The binder covered a loop-rich surface of Rv1268c, an uncharacterized protein of Mycobacterium tuberculosis, where exposed backbone and nonpolar side chains lay beside acidic patches.

Target sequence: AAGTMYGDPAAAAKYWRQQTYDDCVLMSAADVIGQVTGREPSERAIIKVAQSTPSVVHPGSIYTKPADAEHPNSGMGTSVADIPTLLAHYGVDAVITDEDHATATGVATGMAALEQYLGSGHAVIVSINAEMIWGQPVEETDSAGNPRSDHAVVVTGVDTENGIVHLNDSGTPTGRDEQIPMETFVEAWATSHDFMAVTT

The starting design was a helical minibinder of 87 residues, ending in a loop: SEAERKRQQNDWLDFAERKAERIERRLARQPGIDREDLERLRRLIERFIAARRRDAPIEELYRLLQETFRHIRNNFRLDRREFAFRF

Here is the predicted structure of the unmutated complex.
Amino acid sequence: AAGTMYGDPAAAAKYWRQQTYDDCVLMSAADVIGQVTGREPSERAIIKVAQSTPSVVHPGSIYTKPADAEHPNSGMGTSVADIPTLLAHYGVDAVITDEDHATATGVATGMAALEQYLGSGHAVIVSINAEMIWGQPVEETDSAGNPRSDHAVVVTGVDTENGIVHLNDSGTPTGRDEQIPMETFVEAWATSHDFMAVTT
Amino acid sequence: SEAERKRQQNDWLDFAERKAERIERRLARQPGIDREDLERLRRLIERFIAARRRDAPIEELYRLLQETFRHIRNNFRLDRREFAFRF
């Protein structure tokens, strides 16, 4: 419906936490676990789970924490494809999709699907280009110079009346209920081909 | 499907490669950086890229990434403000 809020960013805002490592995927997952179960794991706790859980896309674990906080970005990050496995440890079911795989999986993506999932009470993690979201010069690009996604955030609401997307963004100090113009969000999200993980 | 998993695997490898390259570029601009350590980082990245081009098994690619990021961790101090909150 025109002029409505899909999702509940005010209720979700309390699950936002700022990341201290290169663990935006884990922080987004913790946020979602909090939304679904009411019991959000700490950054330390979800890191322990990820480090003991095999990745579905590469050898080794879902995540390897950098040695200490003085070197917080010295790791290899986390594949977004491991989000469902990580969430399943907490009893939260989720599926992934993007524009390239929506037909094969039967799970739609894009703004209309995002609005529908949020409006139905599902939690959603997306992959975006952080520089576009933060209004910074874009340096994260492919070999042809096209922006690439490099960050995972939680979408907590889409306000169609005001054209605003609400995020819990662990990657910035002001990321609690971060509010982004819809057209900016759409462009930043397109860099991942509208990748999302959505709870079921 | 296996095709979808391979695509997700490749996306992750691409992310890790780009991260290593961005780290190298930022370190190269630091005055006083140990040039032998930086050149070794460049060679590690080049070895990973070459292995990707010849479609090396994921186990080999993963070990090369581990070696690359271990070298980063052991030999450089990364500025917290420039790296921690974007990746």

All structures and binding effects described here were predicted by computation, and none was measured. Each mutant was made from, and compared with, the incumbent, the best design so far.

Changing the binder's loop by R to Q at position 77, F to S at 83 and F to K at 87 was predicted to be damaging. The lysine paired with target D150, but position 77 lost its salt bridge to target E70 and the binder shifted. No single edit could be blamed.

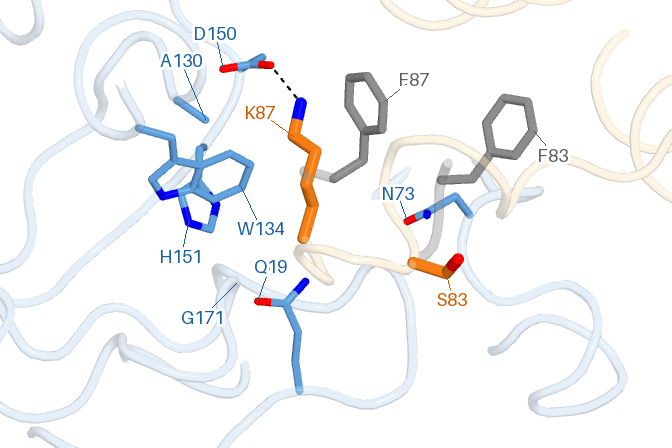
F to K at 87 and F to S at 83 near target Q19, N73 and D150, with old side chains gray, new ones orange and target residues blue. Throughout, dashed lines are the polar contacts of just the one model drawn; only those that persist from model to model count as bonds in the text.

I to F at position 58, in the third helix, was predicted to be severely damaging. Isoleucine had rested against target P59, whereas the ring also reached V57 and H58. Binder Y62 lost touch with target G60, suggesting that the extra bulk disturbed the neighboring fit.

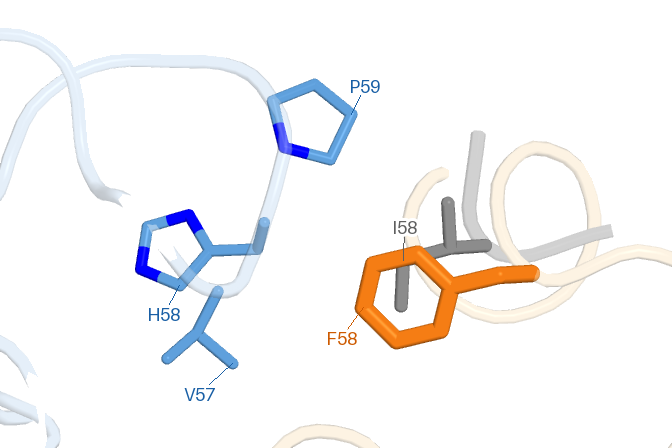
I to F at 58 beside target V57, H58 and P59.

A mutant with R to M at position 5, F to Y at 15, R to H at 22 and R to F at 86 was predicted to be damaging, with some doubt. Positions 22 and 86 gave up salt bridges to the target's acidic patch of E131, E139 and E140, a plausible combined cost.

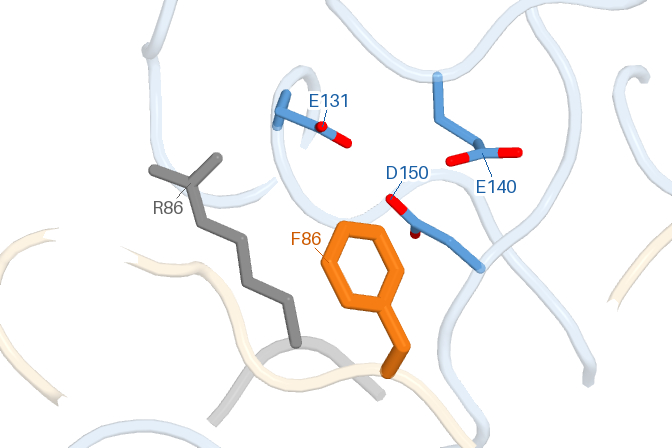
R to F at 86 near target E131, E140 and D150, with the old binder laid onto the new pose.

Together, Q to V at position 9, I to L at 23, F to Q at 69 and R to T at 73 were predicted to be severely damaging. Valine could not keep the hydrogen bond to target V57's backbone, position 69 lost its packing against target G75 and M76, and the binder moved.

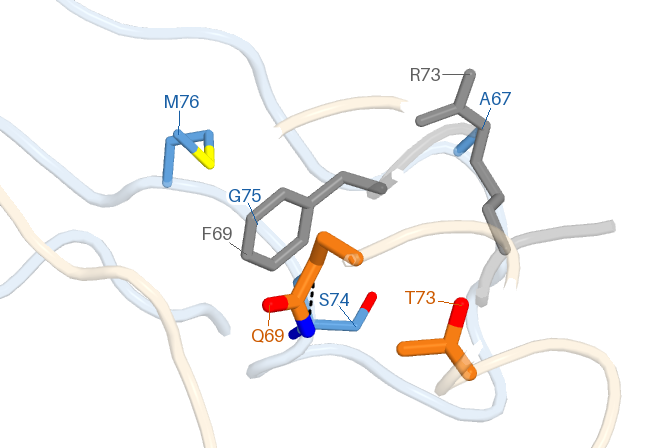
F to Q at 69 and R to T at 73 beside target A67, S74, G75 and M76.

D to E at position 14, in the first helix, was predicted to be tolerated, without benefit. The longer acid formed a salt bridge with target R148, which aspartate had only grazed, but losses elsewhere may have offset it.

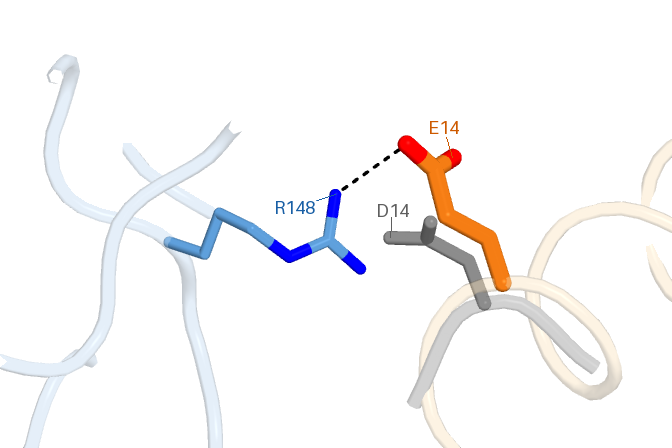
D to E at 14 beside target R148.

The combination of E to T at position 4, Q to F at 9 and F to M at 83 was predicted to be damaging. Threonine still touched target H101 and methionine met N73. The ring at 9 lay against target V57 and H58 but sacrificed glutamine's hydrogen bond to the backbone, perhaps a poor exchange.

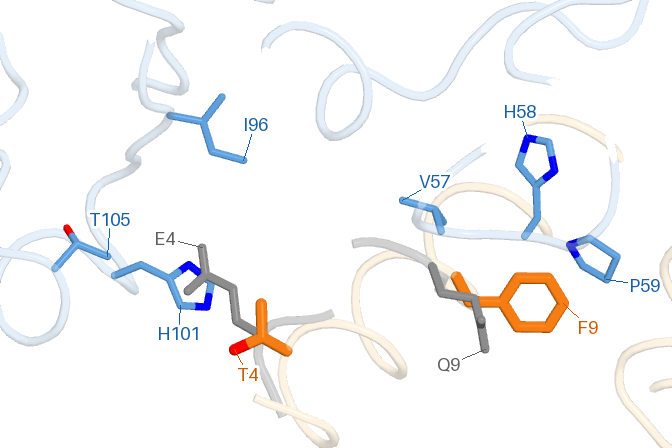
Q to F at 9 and E to T at 4 near target V57, H58 and H101.

R to S at position 5, F to H at 69, I to S at 72 and R to L at 77 were predicted to be tolerated, with no net change. Histidine stayed against target G75 and M76 and hydrogen-bonded to that loop's backbone, possibly compensating for contacts lost at binder positions 72 and 77.

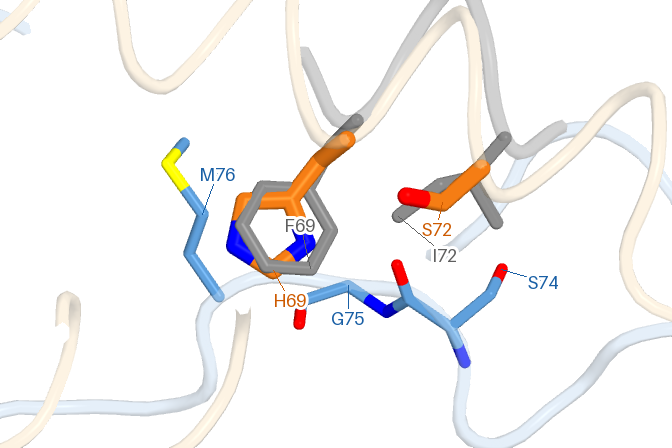
F to H at 69 and I to S at 72 beside target S74, G75 and M76.

Alone, R to H at position 22 was predicted to be tolerated, leaving the incumbent in place. A hydrogen bond to target E140 replaced salt bridges across the acidic patch, so this first-helix arginine appeared individually dispensable.

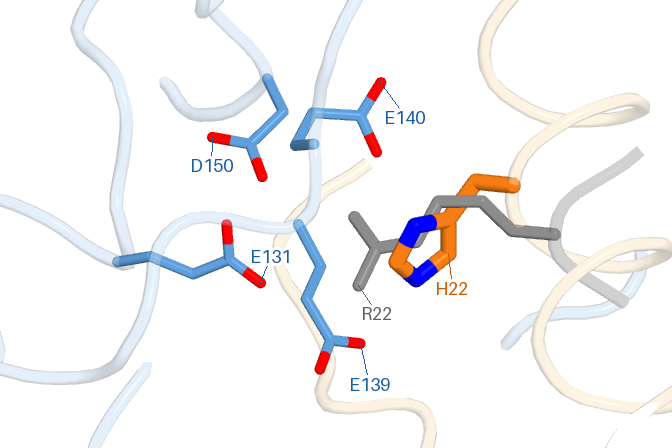
R to H at 22 near target E131, E139 and E140.

R to E at position 73, in the third helix, was predicted to be advantageous, and the mutant became the incumbent. Arginine had simply touched target A67. Glutamate hydrogen-bonded to that residue's backbone and also met target P66 and S74, suggesting that a shorter side chain able to accept a hydrogen bond suited this loop.

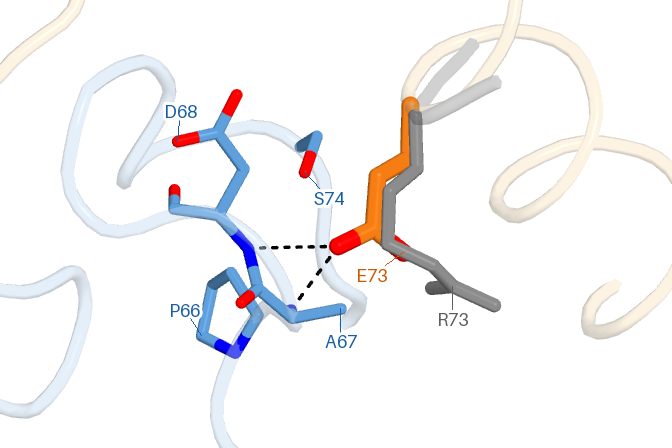
R to E at 73 beside target P66, A67 and S74.

W to F at position 12, R to P at 77 and R to T at 86 were predicted to be tolerated, but no better. The smaller ring kept contact with target H58, M76 and S79, while proline left H71. Threonine traded salt bridges with target E131 and D150 for contacts around Q19.

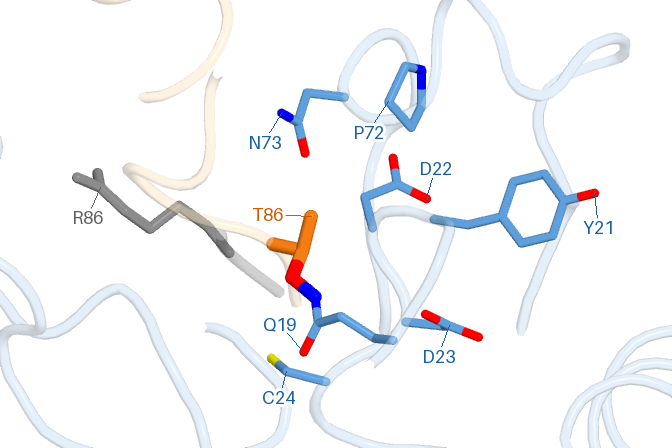
R to T at 86 near target Q19, Y21 and D22.

A mutant carrying N to D at position 74, A to P at 84, F to L at 85 and R to T at 86 was predicted to be advantageous, and all four edits were kept. Where phenylalanine had only skimmed the surface, leucine settled against target Q19, T20, Y21, P72 and N73. Threonine met target W134, proline may have stiffened the binder's loop, and position 74 made no lasting contact. Better seating of the loop was a likely explanation, though no edit was isolated.

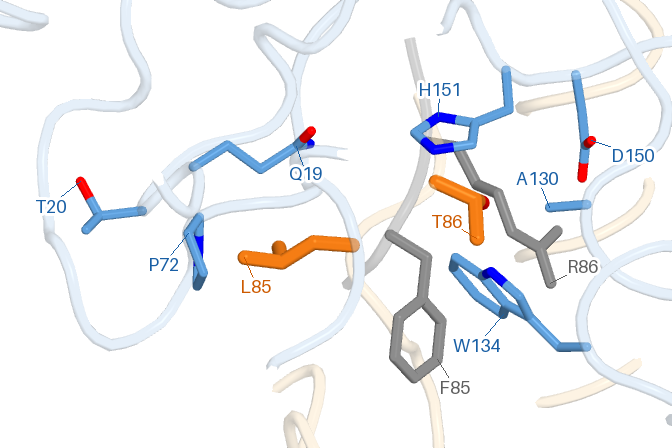
R to T at 86 and F to L at 85 near target Q19, T20, P72 and W134.

R to N at position 25 was predicted to be tolerated, with no gain. This first-helix site lost its hydrogen bond to the backbone of target E139, apparently at little cost.

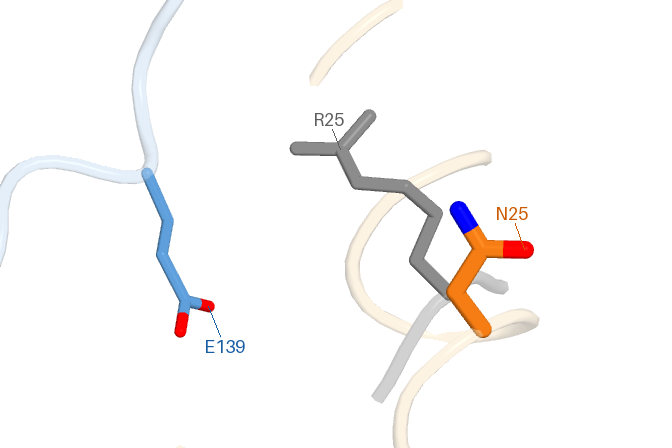
R to N at 25 near target E139.

F to M at position 15, D to A at 37 and T to I at 68, one in each helix, were predicted to be slightly advantageous and were carried forward. None of the new side chains held a lasting target contact, so their contacts did not explain the gain. Elsewhere, binder L65 regained target M76.

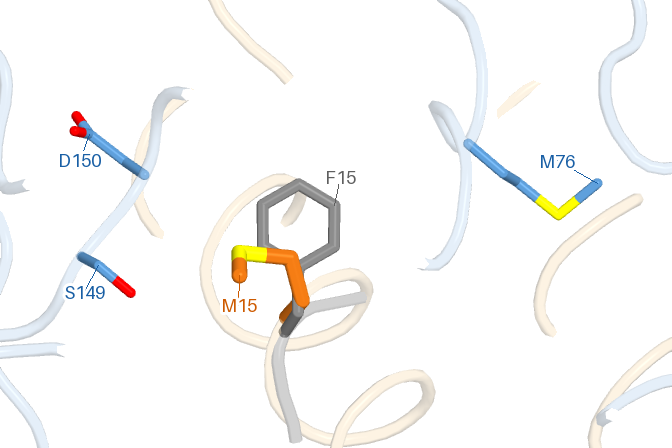
F to M at 15 near target M76, S149 and D150.

By itself, F to I at position 69 was predicted to be tolerated, about level with the incumbent. Isoleucine covered the same target residues, S74, G75 and M76, implying that an aromatic ring was unnecessary.

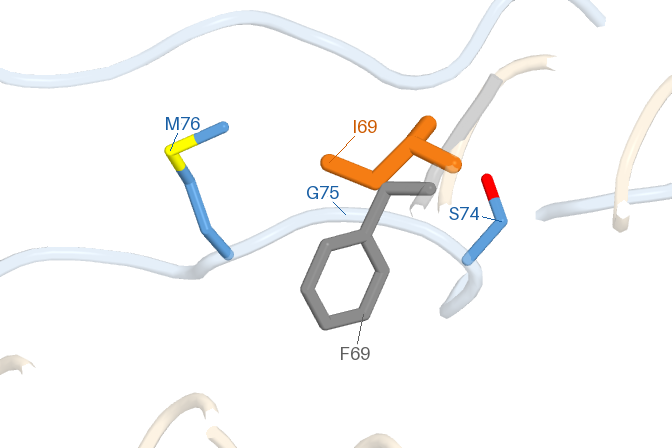
F to I at 69 beside target S74, G75 and M76.

Combining F to H at position 48, E to P at 73, R to P at 77 and F to Y at 87 was predicted to be tolerated, without improvement. Tyrosine kept the ring's place against target C24, V25 and V80 and added a hydrogen bond to S127. This perhaps balanced the bonds to target A67 and H71 that the prolines forfeited. Position 48 stayed outside the interface.

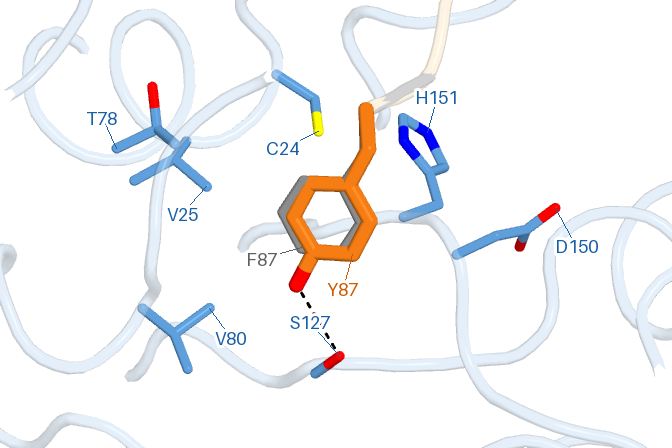
F to Y at 87 among target C24, V25, V80 and S127.

Q to Y at position 8, R to P at 77, T to I at 86 and F to R at 87 were predicted to be tolerated, and the incumbent stood. Tyrosine spread from target A81 to I96, H101 and F195, but isoleucine lost threonine's hydrogen bonds. Arginine left target V80 and bonded to S127, retaining the backbone pairing with D150.

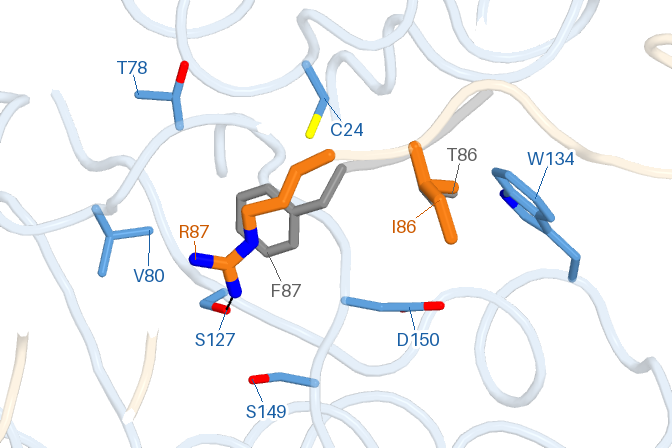
F to R at 87 and T to I at 86 near target C24, S127, W134 and D150.

The mutant with F to L at position 69, R to Y at 80 and T to Q at 86 was predicted to be severely damaging. Leucine touched only target M76, while the binder's loop lost hydrogen bonds to target Q19 from positions 80 and 86 and to D150 from 86. Loosening both regions at once may have been too costly.

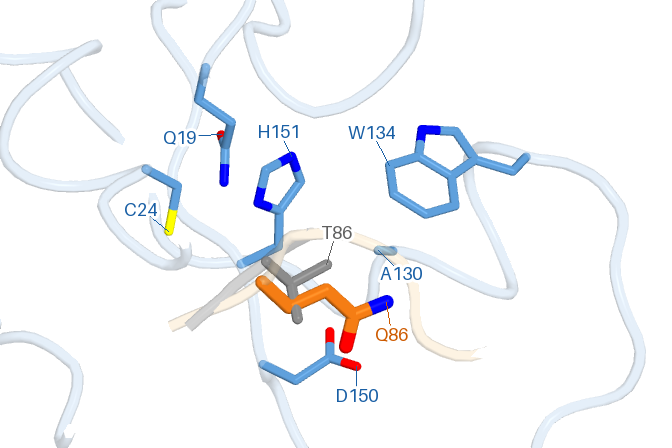
T to Q at 86 near target Q19, A130 and D150.

The best design therefore carried M15, A37, I68, E73, D74, P84, L85 and T86, a set predicted to be strongly advantageous over the start.

Final sequence: SEAERKRQQNDWLDMAERKAERIERRLARQPGIDREALERLRRLIERFIAARRRDAPIEELYRLLQEIFRHIEDNFRLDRREFPLTF

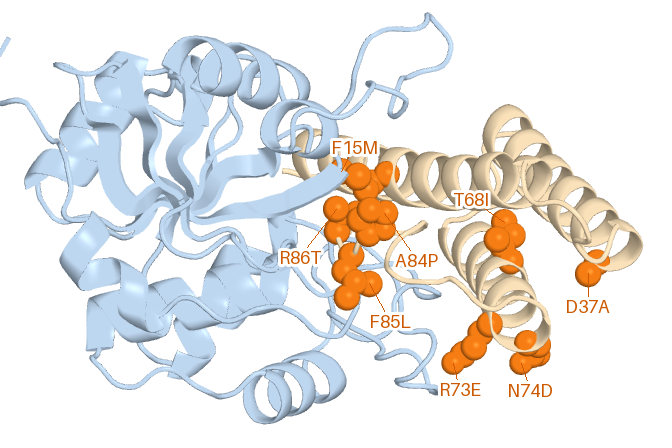
The final complex, with the target pale blue, the binder pale orange and side chains that differ from the start as orange spheres.

Overall, the predictions favored a binder that fitted the target's loops closely and hydrogen-bonded to their backbone. Binder W12, Y62, L65 and F69 surrounded target M76, with phenylalanine acceptable at 12 and isoleucine or histidine at 69. Basic side chains along the first helix faced the target's acids, although those at 22 and 25 were individually replaceable. Glutamate was preferred to arginine at 73. In the binder's loop, P84, L85 and T86 were favored as a group, R80 bonded to target Q19, and position 87 then accepted phenylalanine, tyrosine or arginine against target C24 and V25.

The clearest thing to avoid was phenylalanine in place of the compact isoleucine at 58. On the weaker evidence of combined edits, the predictions also disfavored nonpolar replacements for binder Q9, and reduced coverage at 69 when hydrogen bonds elsewhere were lost with it.